# Side-chain swaps in a minibinder for a Chloroflexota ferredoxin family protein

The target is a ferredoxin family protein from Chloroflexota.

Target sequence: MSARDDVLPGLEEKYQLYLGIPRHLIPWHPTIDPEKCVGCKECIKFCHDTVYAYDKDKRKVYVANPWHCQVYCQSCTHACNKDAITFPDRREVKARIRELRAQYPPA

Starting binder: QRMLRMSERMIRRLRAQGKSPKEIAAAMAREGFPHHVASVAENFDADDDDEEVILAVAEVVRRHLQ

This is the structural model for those sequences.
């Protein structure tokens, strides 16, 4: 199975792969707790990869582009004073990547 | 690329010295690596393979340079 056959249409090429694996198959991205988020937009300003966007109707931030998130990056947690941002367990994601590696071997 | 080689050398050296993930991330920030590169390095600890850390950080560096 070729990783290039499993790309997401509409996702810019630089975000398509992580170490030869289709990025959208890797469950690493932030989750925002809407009960904690106050819409301060500091995470939007902080993230260089435009993971976050602002919902004007709800006055809260949401994860607009989960696959832009760099695998294993969580520095944006330092920008959120309300502790609204969480990430998956790195070791669980590592195990998933090992499984995916068997399906998408290096070229 | 010089940044890729530096990241590998720093990770190998600092982990061999027994530095903590926070110490490694701080050292990378002082060398001028972007915060998201340092953040990825911080997520690994002594139980992880050096090669796994190096590859993960290299991928972030590579994307930063594009």
């Amino acid at each position: 199975m070729s990783a290039r056959d499993d790309v997401l249409p509409g996702l810019e090429e630089k975000y398509q792969l992580y170490l030869g694996i289709p990025r959208h198959l890797i469950p690493w991205h932030p989750t925002i707790d809407p009960e904690k988020c106050v819409g301060c937009k500091e995470c939007i300003k902080f993230c260089h990869d435009t993971v976050y966007a602002y919902d004007k109707d709800k006055r809260k931030v949401y994860v607009a582009n989960p696959w832009h998130c760099q695998v294993y990056c969580q520095s944006c947690t330092h920008a959120c004073n309300k502790d609204a941002i969480t990430f998956p367990d790195r070791r669980e994601v590592k195990a998933r990547i090992r499984e995916l590696r068997a399906q998408y071997p290096p070229a | 690329q010089r940044m890729l080689r530096m990241s590998e050398r720093m990770i190998r050296r600092l982990r061999a010295q027994g530095k903590s993930p926070k110490e490694i991330a701080a050292a990378m920030a002082r060398e001028g690596f972007p915060h998201h590169v340092a953040s990825v390095a911080e997520n690994f600890d002594a139980d992880d393979d050096d090669e796994e850390v190096i590859l993960a950080v290299a991928e972030v560096v590579r994307r930063h340079l594009q």

Every structure and binding outcome described here is computed, not measured.

## Step 1

Q: What happens with serine in place of the binder's loop residue Asp48?

A: Predicted affinity holds steady, and the swap is dropped. Aspartate forms salt bridges with the target's Arg90 and Lys94, while serine only hydrogen-bonds to Arg90. The charge seems dispensable in this design.

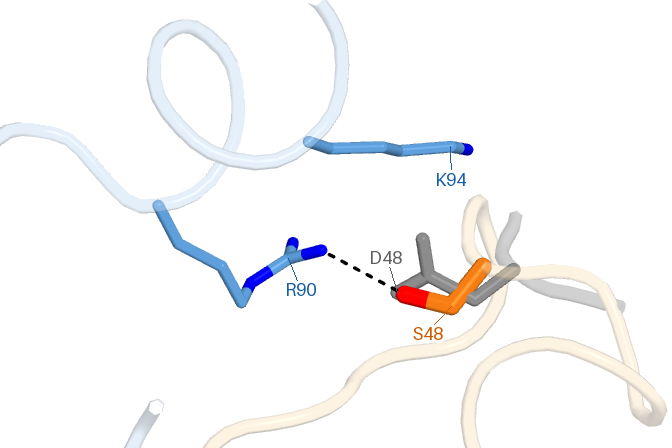
Serine (orange) in place of Asp48 (gray), with the target's Arg90 and Lys94 (blue). Here and below, any dashes link polar atoms that lie close in one sampled model; some don't hold up in repeat predictions, and the text doesn't count them.

## Step 2

Q: How does aspartate fare in place of Ser39, in the binder's third helix?

A: The prediction is about level, so serine stays. It hydrogen-bonds to the target's backbone at Gln74 and Ser75. Aspartate bonds only to Ser75, and the binder's His35 and His36 lose touch with the target's Phe46 and Gln70, at no evident cost.

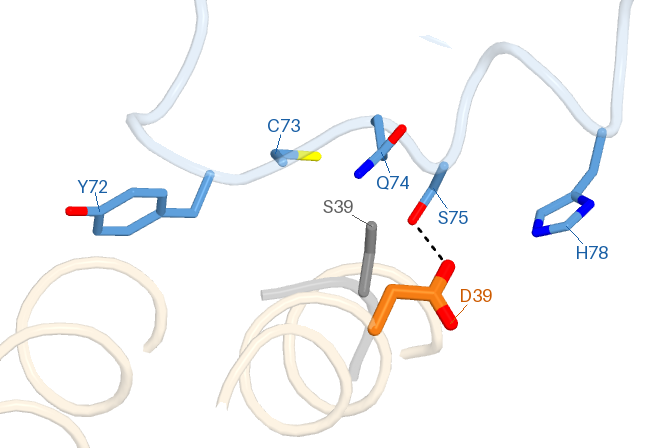
Aspartate in place of Ser39, with target residues Tyr72 through Ser75.

## Step 3

Q: What about arginine in place of Glu59, in the binder's fourth helix?

A: Predicted affinity falls, and the swap is discarded. Glutamate rests against the target's Tyr18 and Leu19. The variant cannot be placed reliably, so whether arginine's length or charge is responsible remains open.

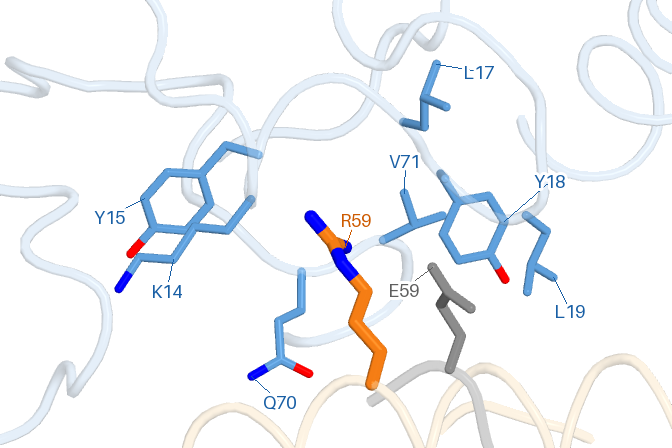
Arginine in place of Glu59, with the target's Tyr15, Tyr18 and Leu19.

## Step 4

Q: What does tryptophan do in place of the binder's Asp48?

A: It is predicted to destabilize the complex greatly and is not kept. No dependable arrangement emerges. Since serine is tolerated, the likely trouble is a bulky ring beside the target's Arg90 and Lys94, more than the missing charge.

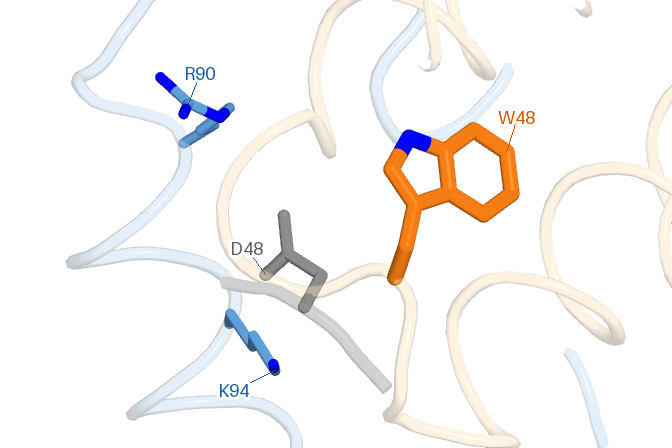
Tryptophan in place of Asp48, with the target's Arg90 and Lys94.

## Step 5

Q: What follows from leucine in place of Arg63, in the binder's fourth helix?

A: Predicted binding is essentially unchanged, and arginine remains. Leucine gives up a salt bridge to the target's Asp49 and a hydrogen bond to its His68 backbone, but still lies against Tyr15 and Gln70 and adds Lys14. Packing may make up for the lost polar bonds.

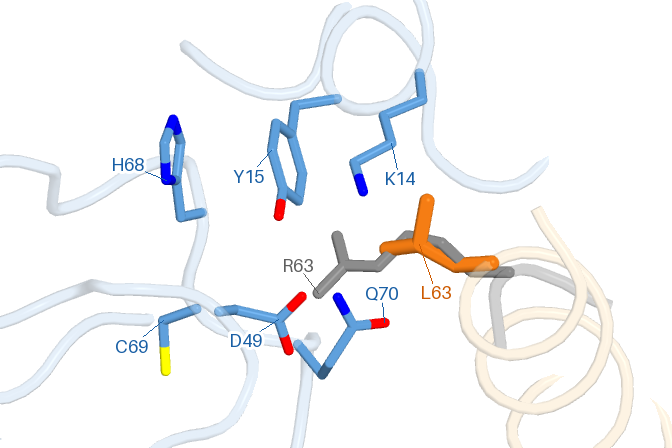
Leucine in place of Arg63, with the target's Lys14, Tyr15, Asp49 and Gln70.

## Step 6

Q: How does leucine do in place of His36, in the binder's third helix?

A: It comes out far behind in the prediction and is set aside. Histidine leans on the target's Gln70, whereas the variant has no trustworthy placement. A purely hydrophobic side chain may suit this partly polar spot poorly.

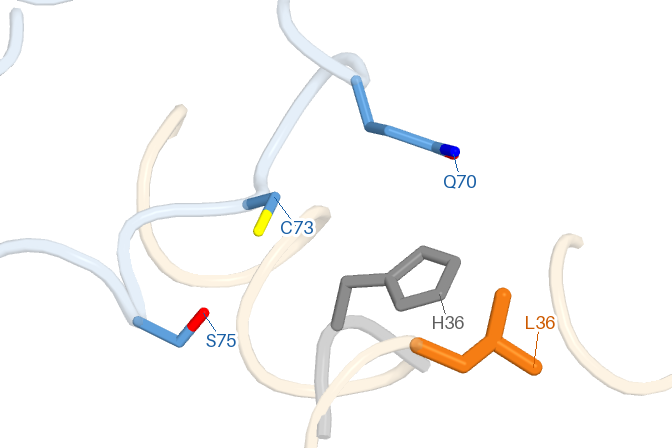
Leucine in place of His36, overlaid on the earlier design's pose, with the target's Gln70, Cys73 and Ser75.

## Step 7

Q: What is the effect of lysine in place of Glu52, in the binder's fourth helix?

A: Predicted affinity falls sharply, so glutamate stays. It forms a salt bridge with the target's Lys94. The variant's placement is uncertain, but repulsion from that basic patch is a plausible cause.

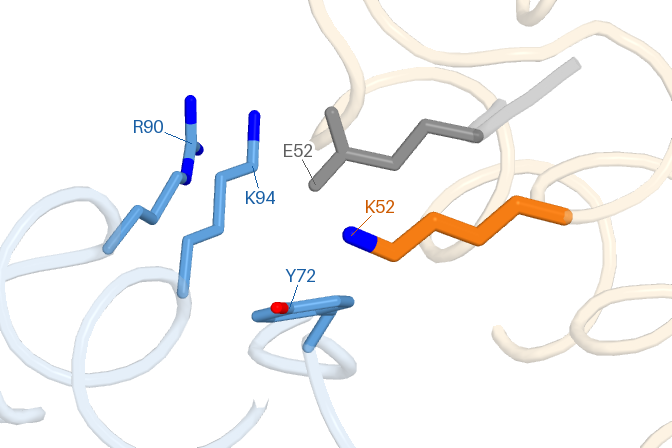
Lysine in place of Glu52, with the target's Tyr72, Arg90 and Lys94.

## Step 8

Q: What about threonine in place of the binder's His36?

A: The prediction is a tie, and histidine is retained. Contact moves from the target's Gln70 to its Cys73, apparently an even trade for this small polar residue.

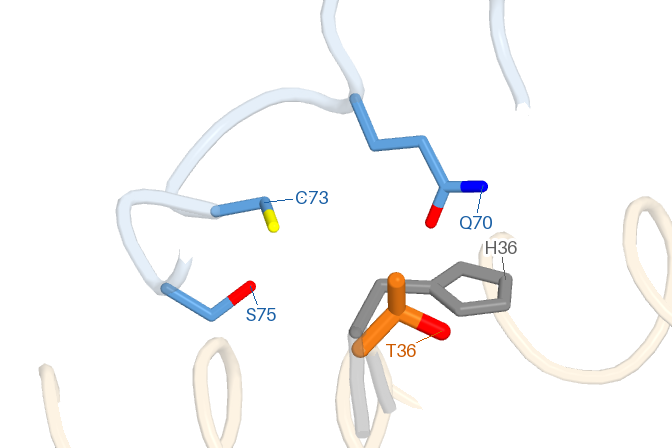
Threonine in place of His36, with the target's Gln70 and Cys73.

## Step 9

Q: And aspartate in place of the binder's His36?

A: Predicted affinity hardly moves, and the swap is dropped. Aspartate meets the target's Cys73, and the binder's His35 gains contact with Ser75. However, the new negative charge sits near the target's Asp49, which may cancel any benefit.

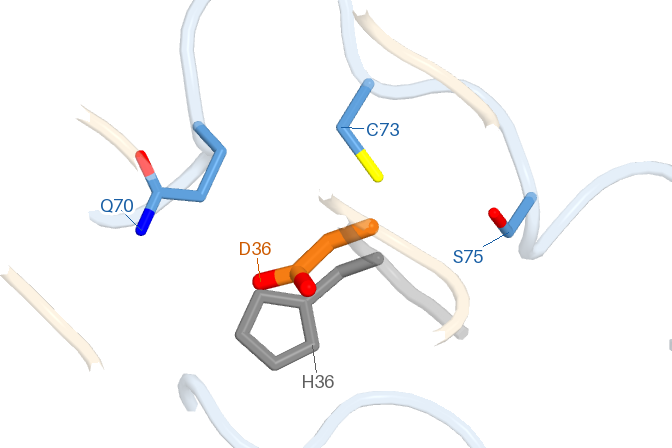
Aspartate in place of His36, with the target's Gln70, Cys73 and Ser75.

## Step 10

Q: How does glutamine fare in place of the binder's His36?

A: It is predicted to boost binding, making this the best design so far. Glutamine trades the target's Gln70 for Cys73, which the binder's Ser39 now touches too. Threonine and aspartate also reach Cys73, so that alone is no explanation. A longer, neutral, polar side chain may simply fit better.

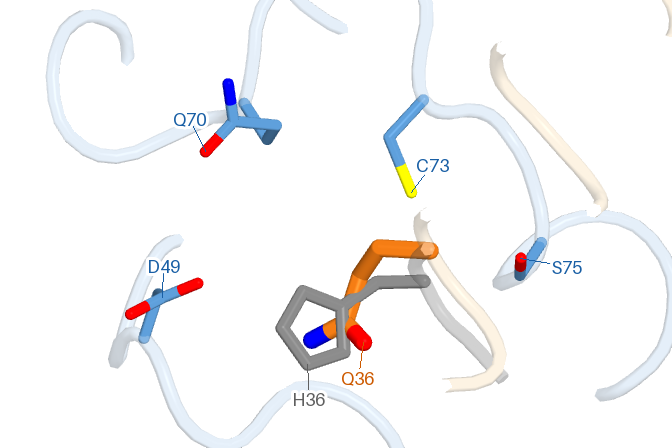
Glutamine in place of His36, with the target's Asp49, Gln70 and Cys73.

## Step 11

Q: What happens with proline in place of the binder's own Asp49, a loop residue?

A: Predicted affinity rises greatly, and proline is carried forward with Gln36. Aspartate has no lasting contact with the target, and proline only grazes its Arg98, so direct contacts do not explain the gain. Proline restricts the backbone and may steady the loop that presents the binder's Asp45 and Asp48.

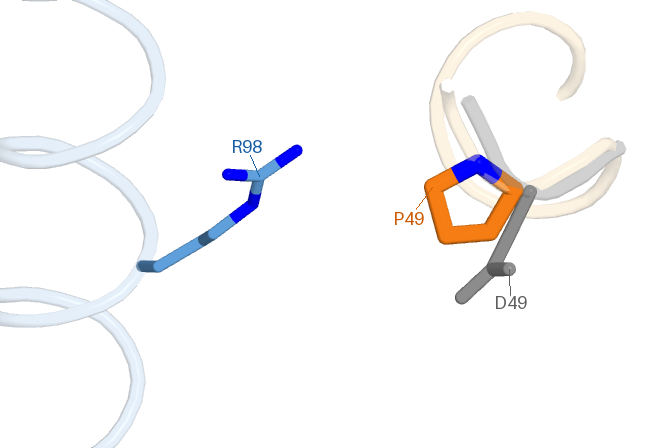
Proline in place of the binder's Asp49, with the target's Arg98.

## Step 12

Q: With Gln36 and Pro49 present, what does aspartate do in place of the binder's Ser39?

A: It comes out far behind the best design so far in the prediction and is discarded. Aspartate still bonds to the target's Ser75, but loses serine's backbone hydrogen bonds and its contact with Cys73. The binder's His35 also lets go of Ser75. The same swap is neutral in step 2, which suggests that the present interface depends more on serine's exact fit.

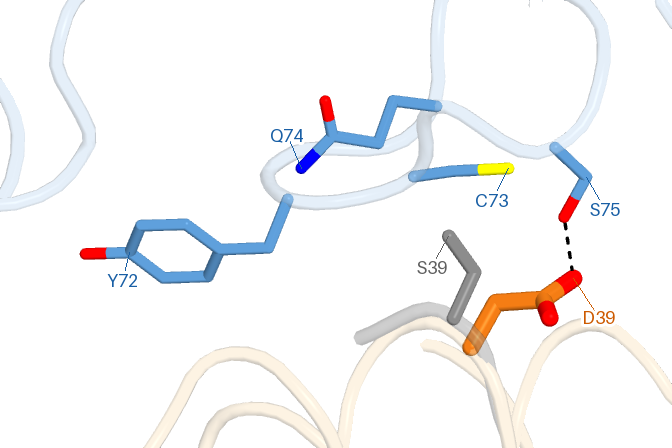
Aspartate in place of Ser39, with the target's Cys73, Gln74 and Ser75.

## Step 13

Q: What about asparagine in place of Val40, in the binder's third helix?

A: This is predicted to diminish binding severely, so valine stays. It nestles against the target's Tyr72 and Cys73. The variant finds no reliable arrangement, probably because a polar amide suits that hydrophobic surface poorly.

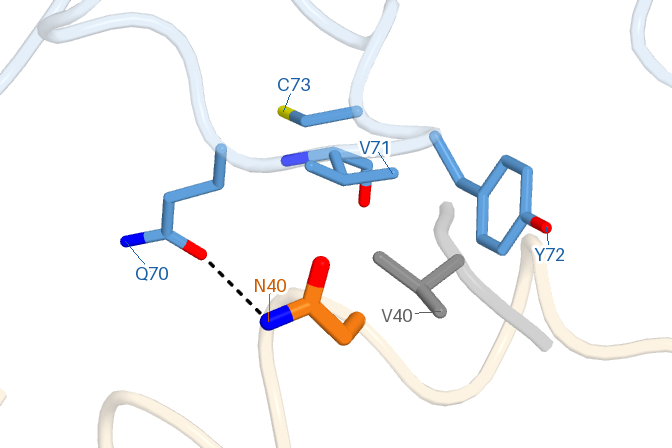
Asparagine in place of Val40, with the target's Tyr72 and Cys73.

## Step 14

Q: What comes of leucine in place of the binder's Ser39?

A: Predicted affinity falls steeply, and serine is kept. The variant's position on the target is unclear. Leucine is larger and lacks the hydroxyl that bonds to the target's Gln74 and Ser75 backbone, so both size and chemistry may count.

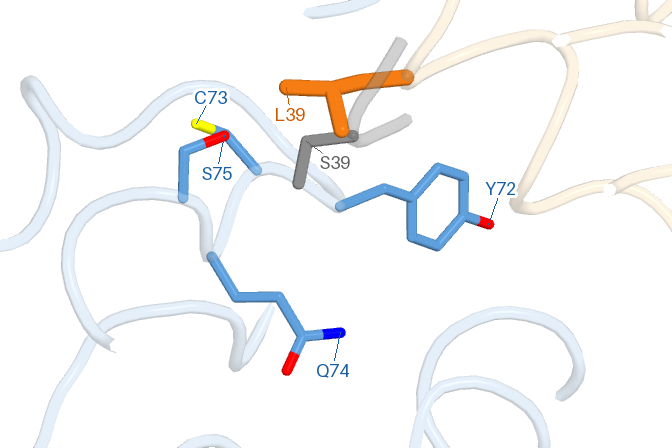
Leucine in place of Ser39, with the target's Cys73, Gln74 and Ser75.

## Step 15

Q: How does glutamine do in place of the binder's Arg63?

A: The swap is predicted to destabilize the complex strongly and is dropped. Arginine now lies against the target's Tyr15 and Gln70, and hydrogen-bonds to Gln70 and the His68 backbone. Glutamine merely brushes Leu17 and Gln70, apparently replacing neither the packing nor the bonds.

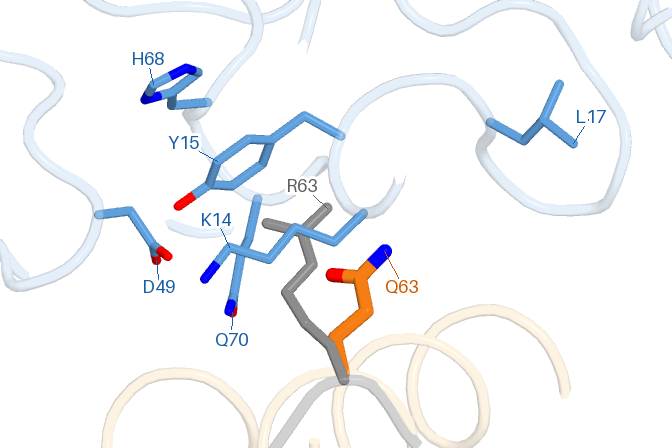
Glutamine in place of Arg63, with the target's Tyr15, Leu17, His68 and Gln70.

## Step 16

Q: And valine in place of the binder's Arg63?

A: Valine comes out far behind in the prediction, so arginine remains. It reaches only the target's Gln70, and the binder's His35 loses Ser75. New hydrogen bonds from the binder's Gln36 and His64 to the target's Asp49 do not compensate. Leucine in step 5 keeps the Tyr15 contact that valine and glutamine lose, so that contact may be key, though leucine is tested only in the starting design.

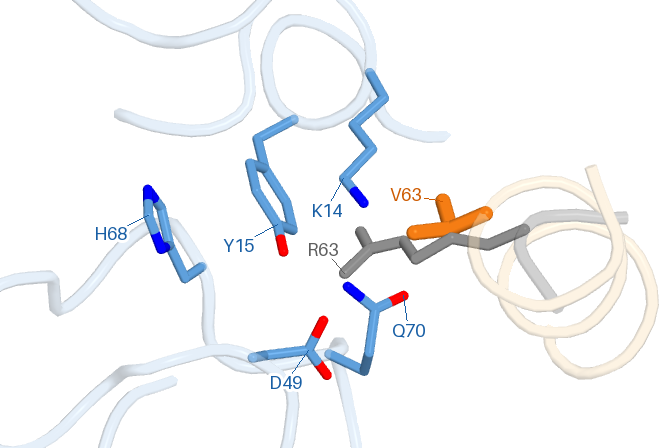
Valine in place of Arg63, with the target's Tyr15, Asp49 and Gln70.

## Step 17

Q: What does glutamate do in place of the binder's loop residue Asp45?

A: Predicted affinity falls, and aspartate stays. Both form a salt bridge with the target's Arg90, so the contacts leave the loss unexplained. The shorter side chain may suit the loop's geometry better.

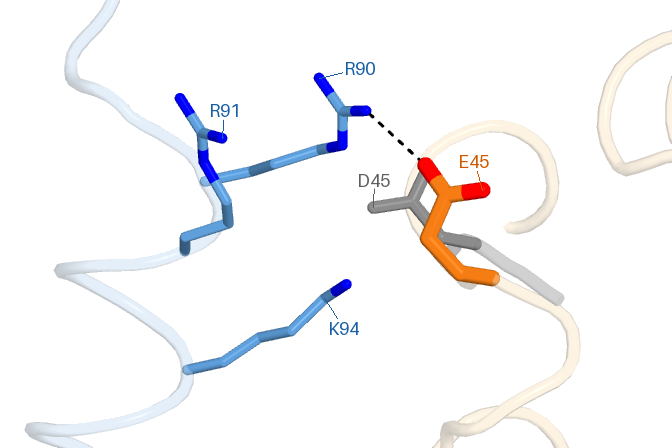
Glutamate in place of Asp45, with the target's Arg90, Arg91 and Lys94.

## Step 18

Q: What about methionine in place of Leu55, in the binder's fourth helix?

A: Predicted binding stays about the same, and leucine is retained. Either hydrophobic side chain rests on the target's Leu19, and they seem to serve equally well.

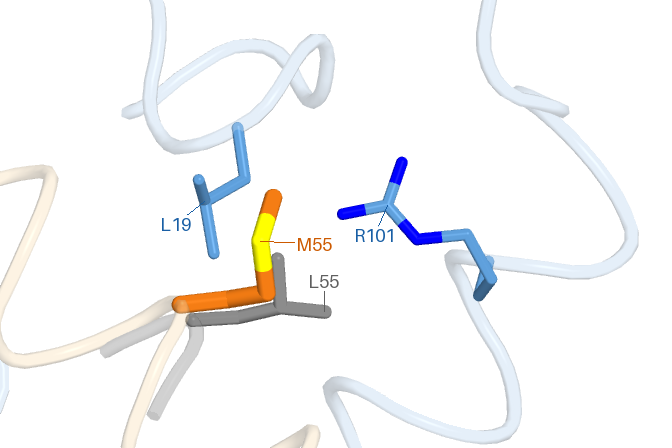
Methionine in place of Leu55, with the target's Leu19 and Arg101.

## What the target wants from a binder

The best design overall has glutamine in place of His36 and proline in place of Asp49, and it comes out far ahead of the start in the prediction.

Final binder: QRMLRMSERMIRRLRAQGKSPKEIAAAMAREGFPHQVASVAENFDADDPDEEVILAVAEVVRRHLQ

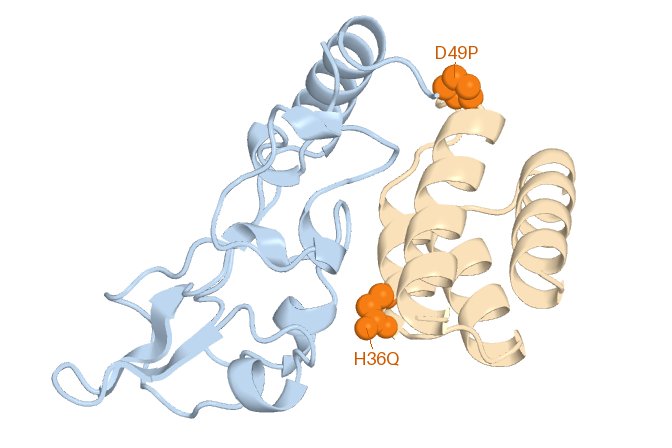
The final complex, with the target in pale blue, the binder in pale orange and the changed side chains as orange spheres.

Against the target's stretch from Tyr72 to Ser75, the predictions favor a binder with neutral, polar Gln36, small hydrogen-bonding Ser39 and hydrophobic Val40. The binder's His35, Asn43, Phe44 and Ala56 also contact this stretch but are not varied.

Facing the target's basic Arg90, Lys94 and Arg98, the modelled binder presents acidic Asp45, Asp48 and Glu52, although serine is tolerated at 48 in the starting design. Proline is favored at 49, perhaps for loop shape.

Along the binder's fourth helix, the predictions favor leucine or methionine at 55 against the target's Leu19, Glu59 against Tyr18 and Leu19, and Arg63 reaching Tyr15, His68 and Gln70.

They disfavor positive charge at binder positions 52 and 59, leucine at 36, larger side chains at 39, a polar amide at 40, glutamate at 45, a bulky ring at 48, and glutamine or valine at 63. A swap that looks harmless in one design can carry a large predicted cost after other positions change.